Interviewer: How does a small protein grip a site that combines the polar backbone of a strand with the greasy side chains of nearby helices? The target is a bacterial radical SAM core domain-containing protein.

Target sequence: MRCDYCYNKDIVFAKEGSHTFVDVLEFLKTRVGLLEAVVLSGGEATMHNLVEFSYAIKELGFKIKLDTNGTNFTQVKKLIELDLLDFVALDYKAPKEKFTQITHSNKYEEFSKTLDFLIESNTAFEARTTLHSDLLSTEDINSIIKDLKRRGYKNNYYIQSFLDTKINIANLKAPTSTFDKSILLDELNIIWR

Starting minibinder: MEDYLILRLFKEDGKDFLEIGLYVSEGPDIEDRESVLVIDTYINANGDKVIIFRVNYKESALQ

Backbone model:
């Protein structure tokens, strides 16, 4: 199969300009009727105020999926209450006891509120975890499974391997520990990606 | 601290999507922090079309 590679010979270097969501909205206008959905993602999309941007995207007729770590409960709640989100992918990054260590955030309670709100809402969503076996043990994943089940989560639970192809970021080495899938609790339908 | 956007057109299960990745500049060494807009267009290893915007935006631009 042949891919056309566009190295950046056509890239225009410009002085600071007005960029922002307006440039993205102009690009989206060229894609109307061509996309199943627009996915809001990145580092953490909810670090940005998404209400006006999401409204503009919806006004063009797109569905919106949000990828989020769930630590901005107020904004996720607001986006859902305004009927701006068609799907949420919630990153369950660590069990409670390791949350701060792994995420460098003290916002487990906000994440917890977001998870409960999504479970009780009518908005389609999924919980997922990216697994690096040197950071998360089998017992850590089982803690997440127990917590999801205790809260009433009934959807598939997705686990994505960190080593899949994301690259060996310069400082992370292949895990030195093994992950034994056979001792995972089977209380949820687990899908490995 | 500067924000940037990476747009990725991708296909999943025969359906087309646009990912809008919203990022803040990481710390040291955005090597050319004074560049305002760098537009790069390439095909990644999965065959997705990637469009990169580096923008100096203030959150008030959409508020």
């Amino acid at each position: 199969m042949r891919c056309d590679y566009c190295y950046n010979k056509d890239i225009v270097f410009a002085k600071e300009g007005s960029h922002t969501f307006v440039d993205v909205l102009e690009f989206l206008k060229t894609r109307v009727g061509l996309l199943e959905a627009v996915v809001l993602s990145g580092g953490e999309a909810t670090m940005h105020n998404l209400v006006e941007f999401s409204y503009a995207i919806k006004e063009l007729g797109f569905k919106i999926k949000l990828d989020t770590n769930g630590t901005n409960f107020t904004q996720v709640k607001k986006l859902i209450e305004l009927d701006l989100l068609d799907f949420v992918a919630l990153d369950y990054k660590a069990p409670k006891e390791k949350f701060t260590q792994i995420t460098h955030s003290n916002k487990y309670e906000e994440f917890s509120k977001t998870l409960d709100f999504l479970i009780e809402s009518n908005t389609a969503f999924e919980a997922r975890t990216t697994l690096h076996s040197d950071l998360l043990s089998t017992e850590d994943i089982n803690s997440i499974i127990k917590d999801l089940k205790r809260r009433g989560y009934k959807n598939n639970y997705y686990i994505q391997s960190f080593l899949d192809t994301k690259i060996n970021i310069a400082n992370l080495k292949a895990p030195t520990s093994t992950f034994d899938k056979s001792i995972l609790l089977d209380e949820l339908n687990i899908i490995w990606r | 601290m500067e924000d940037y956007l990476i747009l990725r057109l991708f296909k999943e299960d025969g359906k087309d999507f646009l990912e809008i990745g919203l990022y803040v500049s990481e710390g040291p060494d955005i090597e050319d922090r004074e560049s305002v807009l760098v537009i790069d267009t390439y095909i990644n290893a999965n065959g997705d079309k990637v469009i990169i915007f580096r923008v100096n935006y203030k959150e008030s631009a959409l508020q």

Designer: It has to satisfy backbone hydrogen bonds while fitting the surrounding surface. Here the binder's second strand pairs with the target from E36 to G43. Every structure and every shift in binding I describe is a computed prediction, unconfirmed by experiment.

Interviewer: Each step is compared with the incumbent, the best design so far. What does L18W do in the binder's second strand?

Designer: The calculation strongly disfavors it. L18 rests against target F27 and L28 while its backbone pairs with target A37 and V39. With tryptophan, no reliable bound arrangement emerges, perhaps because the large ring cannot fit without disrupting that pairing. Leucine stays.

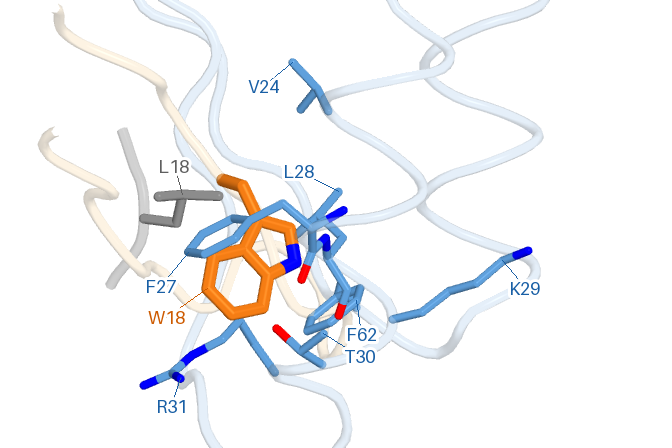
L18W laid onto the earlier pose near target F27 and L28, with the old side chain gray, the new one orange and target residues blue. Dashes in these pictures mark polar contacts in a single prediction; the text counts only contacts that most of the models share.

Interviewer: What about R33V, in a binder loop?

Designer: It is favored and joins the incumbent. Neither side chain holds a steady target contact, but the binder shifts. Its I6, F17 and V24 gain packing against target I167, V39 and H48, respectively, while its D3, L7 and L22 lose some. No direct contact at the changed position explains the benefit.

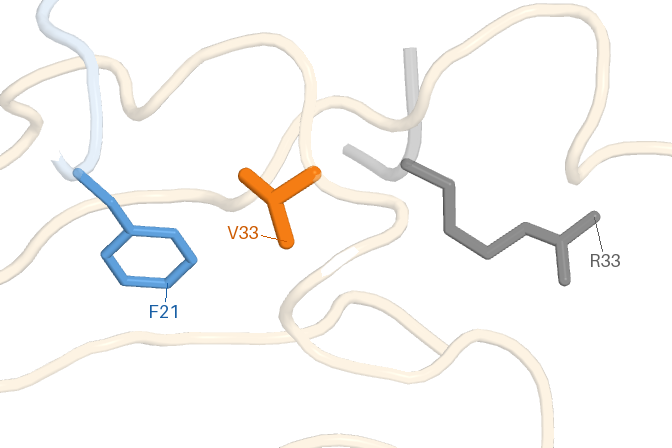
R33V near target F21, with the old binder laid onto the new pose.

Interviewer: And V38Q, in the binder's third strand?

Designer: The prediction hardly moves. Valine only grazes the target loop around G17, whereas the glutamine variant forms a backbone hydrogen bond with that glycine. Binder I6 also loses target I167, so gains and losses may cancel. Valine remains.

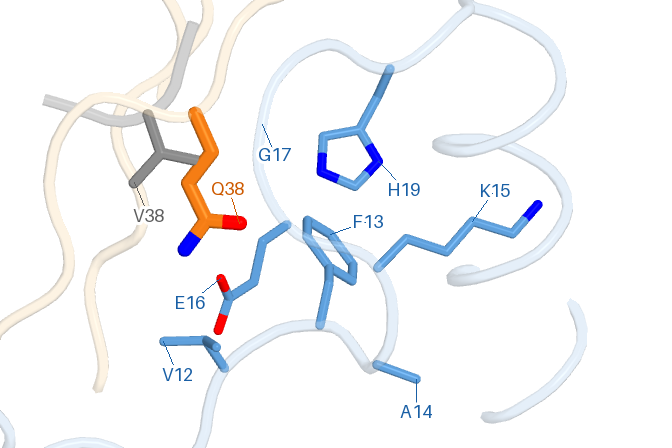
V38Q beside target F13, G17 and H19.

Interviewer: How does I20Y fare in the second strand?

Designer: It is disfavored, so isoleucine stays. Tyrosine preserves the backbone bonds to target V39 and S41 and still meets target F53, but loses target V38. Binder L22 and E26 also lose packing. A compact, branched hydrocarbon probably fits this greasy patch better than a long ring with a polar tip.

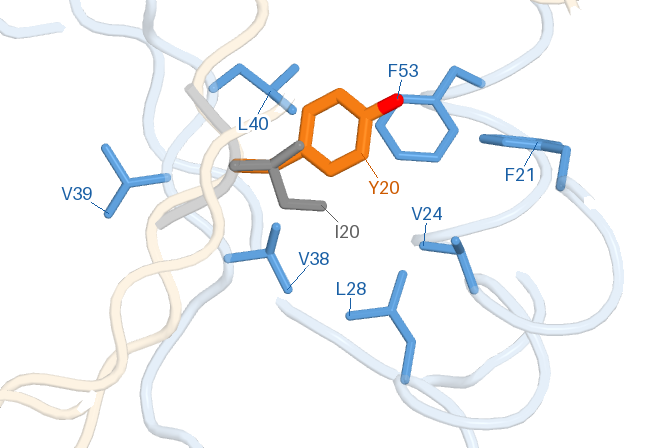
I20Y among target V38, V39, L40 and F53.

Interviewer: What happens with Y4F in the first strand?

Designer: The calculation is indifferent, and tyrosine is retained. Neither ring consistently touches the target, so the hydroxyl seems to have little role at the interface.

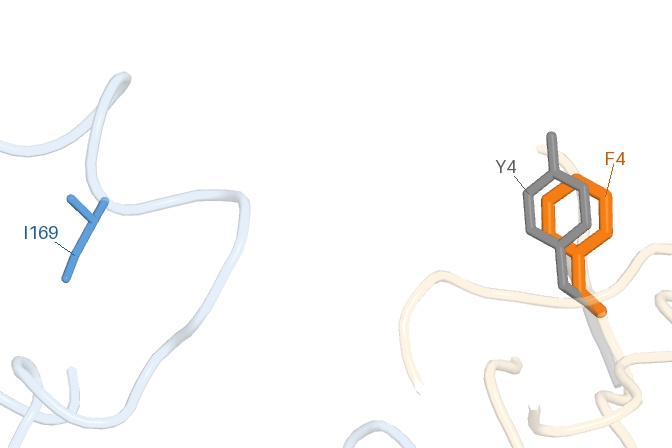
Y4F shown with target I169.

Interviewer: And L5M, next door?

Designer: That is roughly a tie, leaving leucine in place. L5 lies against target V24, while the more flexible methionine merely brushes target F21 and V24. The leucine contact appears dispensable.

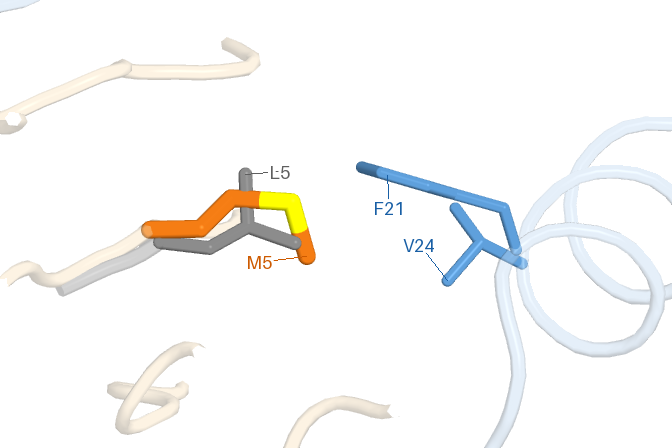
L5M near target F21 and V24.

Interviewer: What comes of V24F, in the loop after the binder's second strand?

Designer: It is strongly favored, so the incumbent now carries R33V/V24F. Both side chains meet target H48, and with phenylalanine, binder D29 also reaches target H48 and N49. The larger side chain may cover the histidine better and help seat the loop.

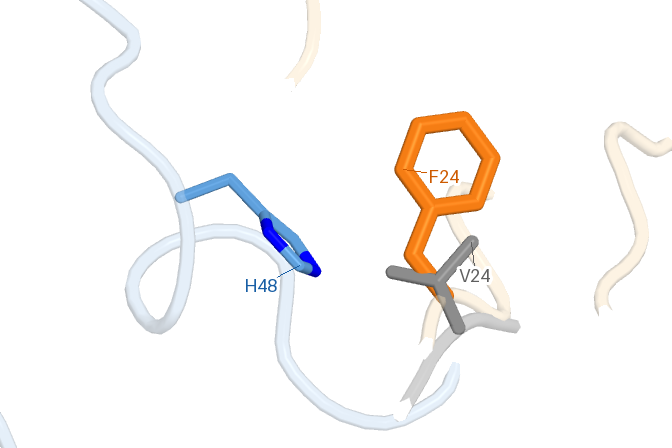
V24F beside target H48.

Interviewer: How about Y23F, in the second strand?

Designer: The calculation has no real preference, and tyrosine stays. Either ring lies over target G42, G43 and I169, which suggests that this packing does not need the hydroxyl.

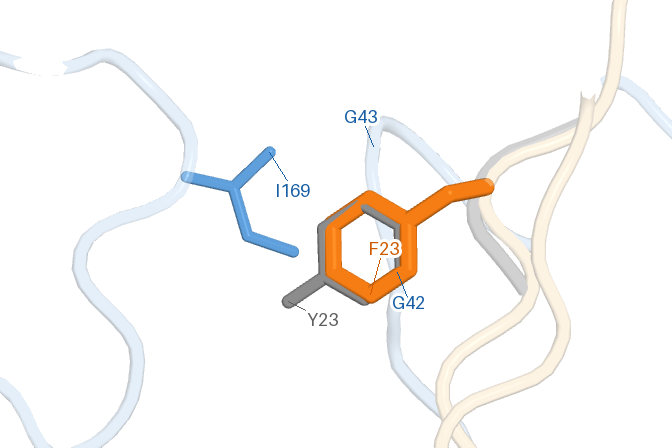
Y23F with target G42, G43 and I169.

Interviewer: What does S35G do in the third strand?

Designer: It comes out about level and is not kept. Serine skims target S18, H19 and T20, and glycine skims the latter pair, so there is apparently little to lose.

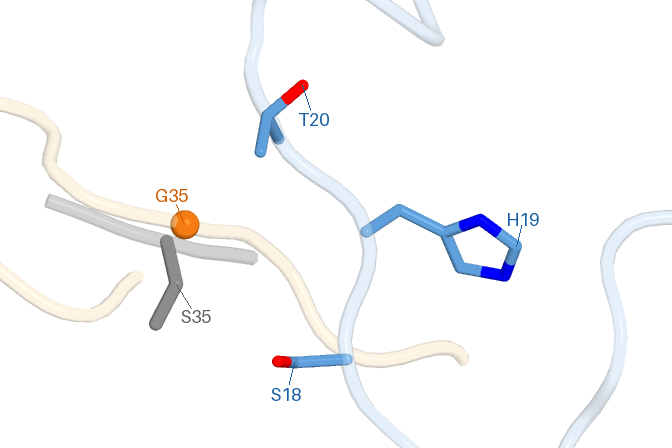
S35G near target S18, H19 and T20.

Interviewer: And L37E, along the same strand?

Designer: It is neither favored nor disfavored. Leucine scarcely reaches target G17 and S18, while glutamate settles against S18. A charge seems tolerable beside this polar loop, but the added contact brings no predicted advantage. Leucine remains.

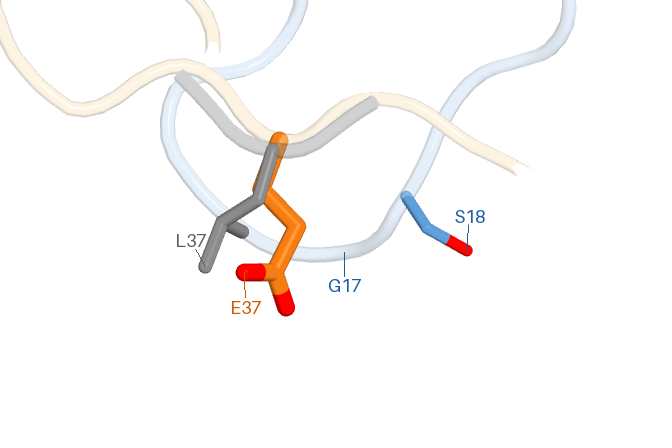
L37E beside target G17 and S18.

Interviewer: Where does the loop change D29S land?

Designer: About even with the incumbent, which keeps aspartate. D29 touches target H48 and N49 and hydrogen-bonds to the N49 backbone. Serine loses all of this, while binder V38 gains a backbone bond to target G17. Either that compensates or the aspartate's contacts contribute little.

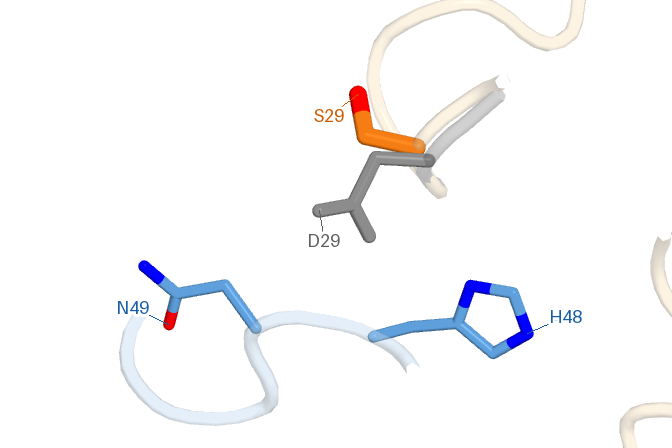
D29S with target H48 and N49.

Interviewer: What if that loop takes F24L?

Designer: The result is essentially unchanged, and phenylalanine stays. Leucine still covers target H48 and adds a backbone hydrogen bond to it. Since leucine matches phenylalanine and valine trails, hydrophobic reach may matter more here than aromaticity.

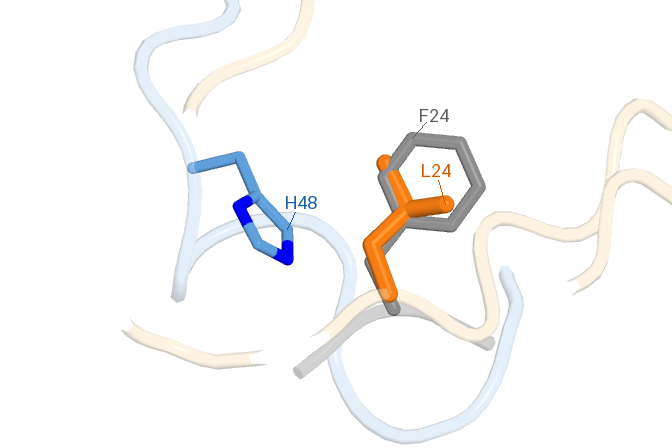
F24L beside target H48.

Interviewer: And Y23S, back in the second strand?

Designer: This step is heavily disfavored and is dropped. Serine loses the ring's packing on target G42, G43 and I169, and binder D29 stops packing against target N49. Given that phenylalanine is tolerated, the ring is probably what counts: glycines leave backbone exposed for a flat side chain to lie on.

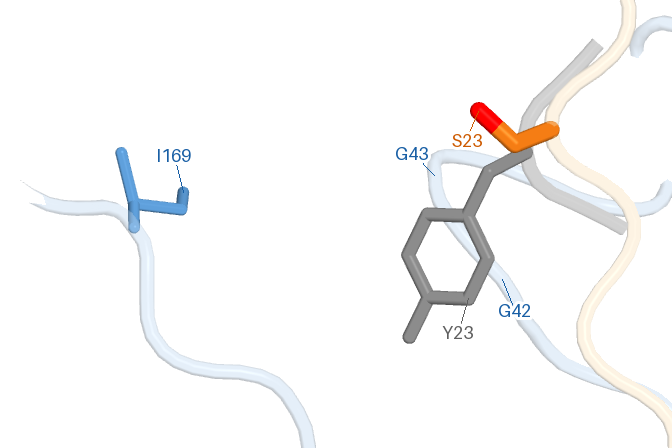
Y23S with target G42, G43 and I169.

Interviewer: How does the neighboring change L22W compare?

Designer: The calculation disfavors it. Both residues make backbone bonds to target S41 and G43, and tryptophan adds packing against target L40, A45, H48, L50 and F53. Those contacts do not explain the decline, though crowding by the bulky ring is possible. Leucine is retained.

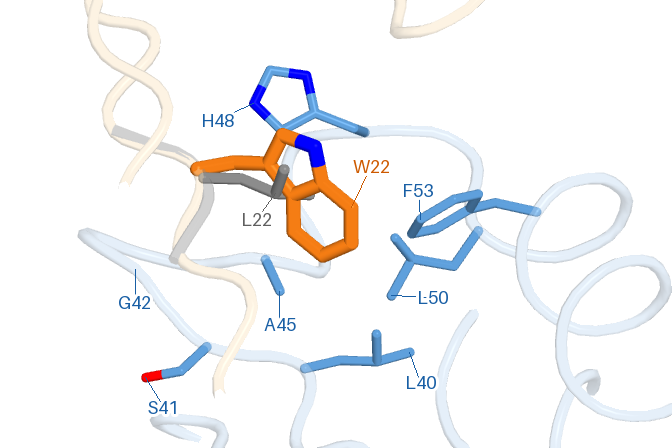
L22W among target L40, A45, H48, L50 and F53.

Interviewer: What about E26A, in the binder loop?

Designer: It makes no appreciable difference to the prediction, so glutamate stays. E26 leans on target M47, which alanine hardly reaches. That contact looks peripheral.

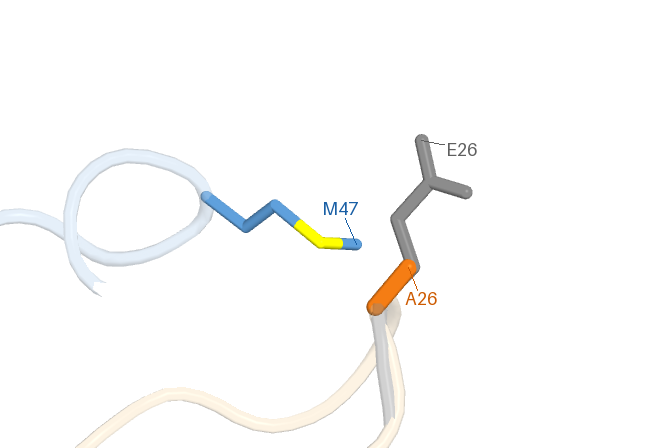
E26A near target M47.

Interviewer: And Y42F, in the third strand?

Designer: The outcome is neutral, and the incumbent stands. Neither residue has a lasting target contact, so removing the hydroxyl presumably leaves the interface alone.

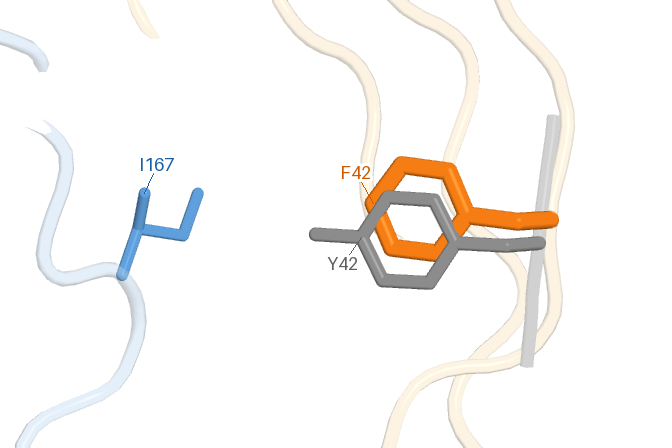
Y42F shown with target I167.

Interviewer: What does V36L do in that strand?

Designer: It is favored by the calculation and carried forward. Valine pairs with the backbone of target H19 and packs against that residue. Leucine keeps both interactions and extends to target T20 and F21, while binder F53 gains contact with target H19. The longer side chain plausibly covers hydrophobic surface beyond valine's reach.

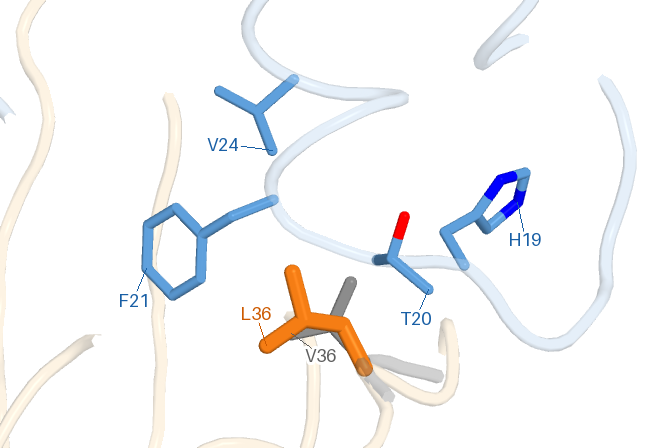
V36L beside target H19, T20, F21 and V24.

Interviewer: Which design comes out best overall?

Designer: The one with R33V/V24F/V36L. It is strongly favored over the start, and its interface is predicted with confidence.

Its sequence: MEDYLILRLFKEDGKDFLEIGLYFSEGPDIEDVESLLVIDTYINANGDKVIIFRVNYKESALQ

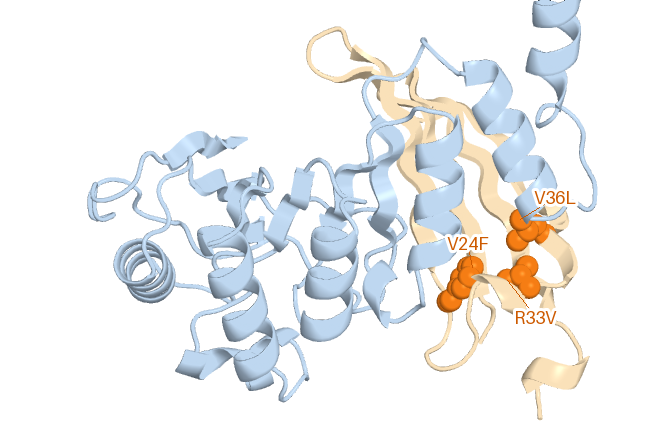
The final complex, with the target pale blue, the binder pale orange and the R33V/V24F/V36L side chains as orange spheres.

Interviewer: So what does this target want from a binder?

Designer: The predictions favor a strand whose D16, L18, I20 and L22 pair with the target backbone between E36 and G43. Medium-sized aliphatic side chains suit binder positions 18, 20 and 22, followed by an aromatic ring at 23 over target G42 and G43.

Around that strand, they favor phenylalanine or leucine at binder position 24 against target H48, and leucine at 36 reaching target H19 through F21. Valine is preferred to arginine at binder position 33, where it touches target F21 in the final model.

They argue against tryptophan at binder positions 18 or 22, tyrosine at 20, and trading the ring at 23 for serine. Extra contacts alone do not ensure stronger predicted binding, and fit along the paired strand appears to matter more.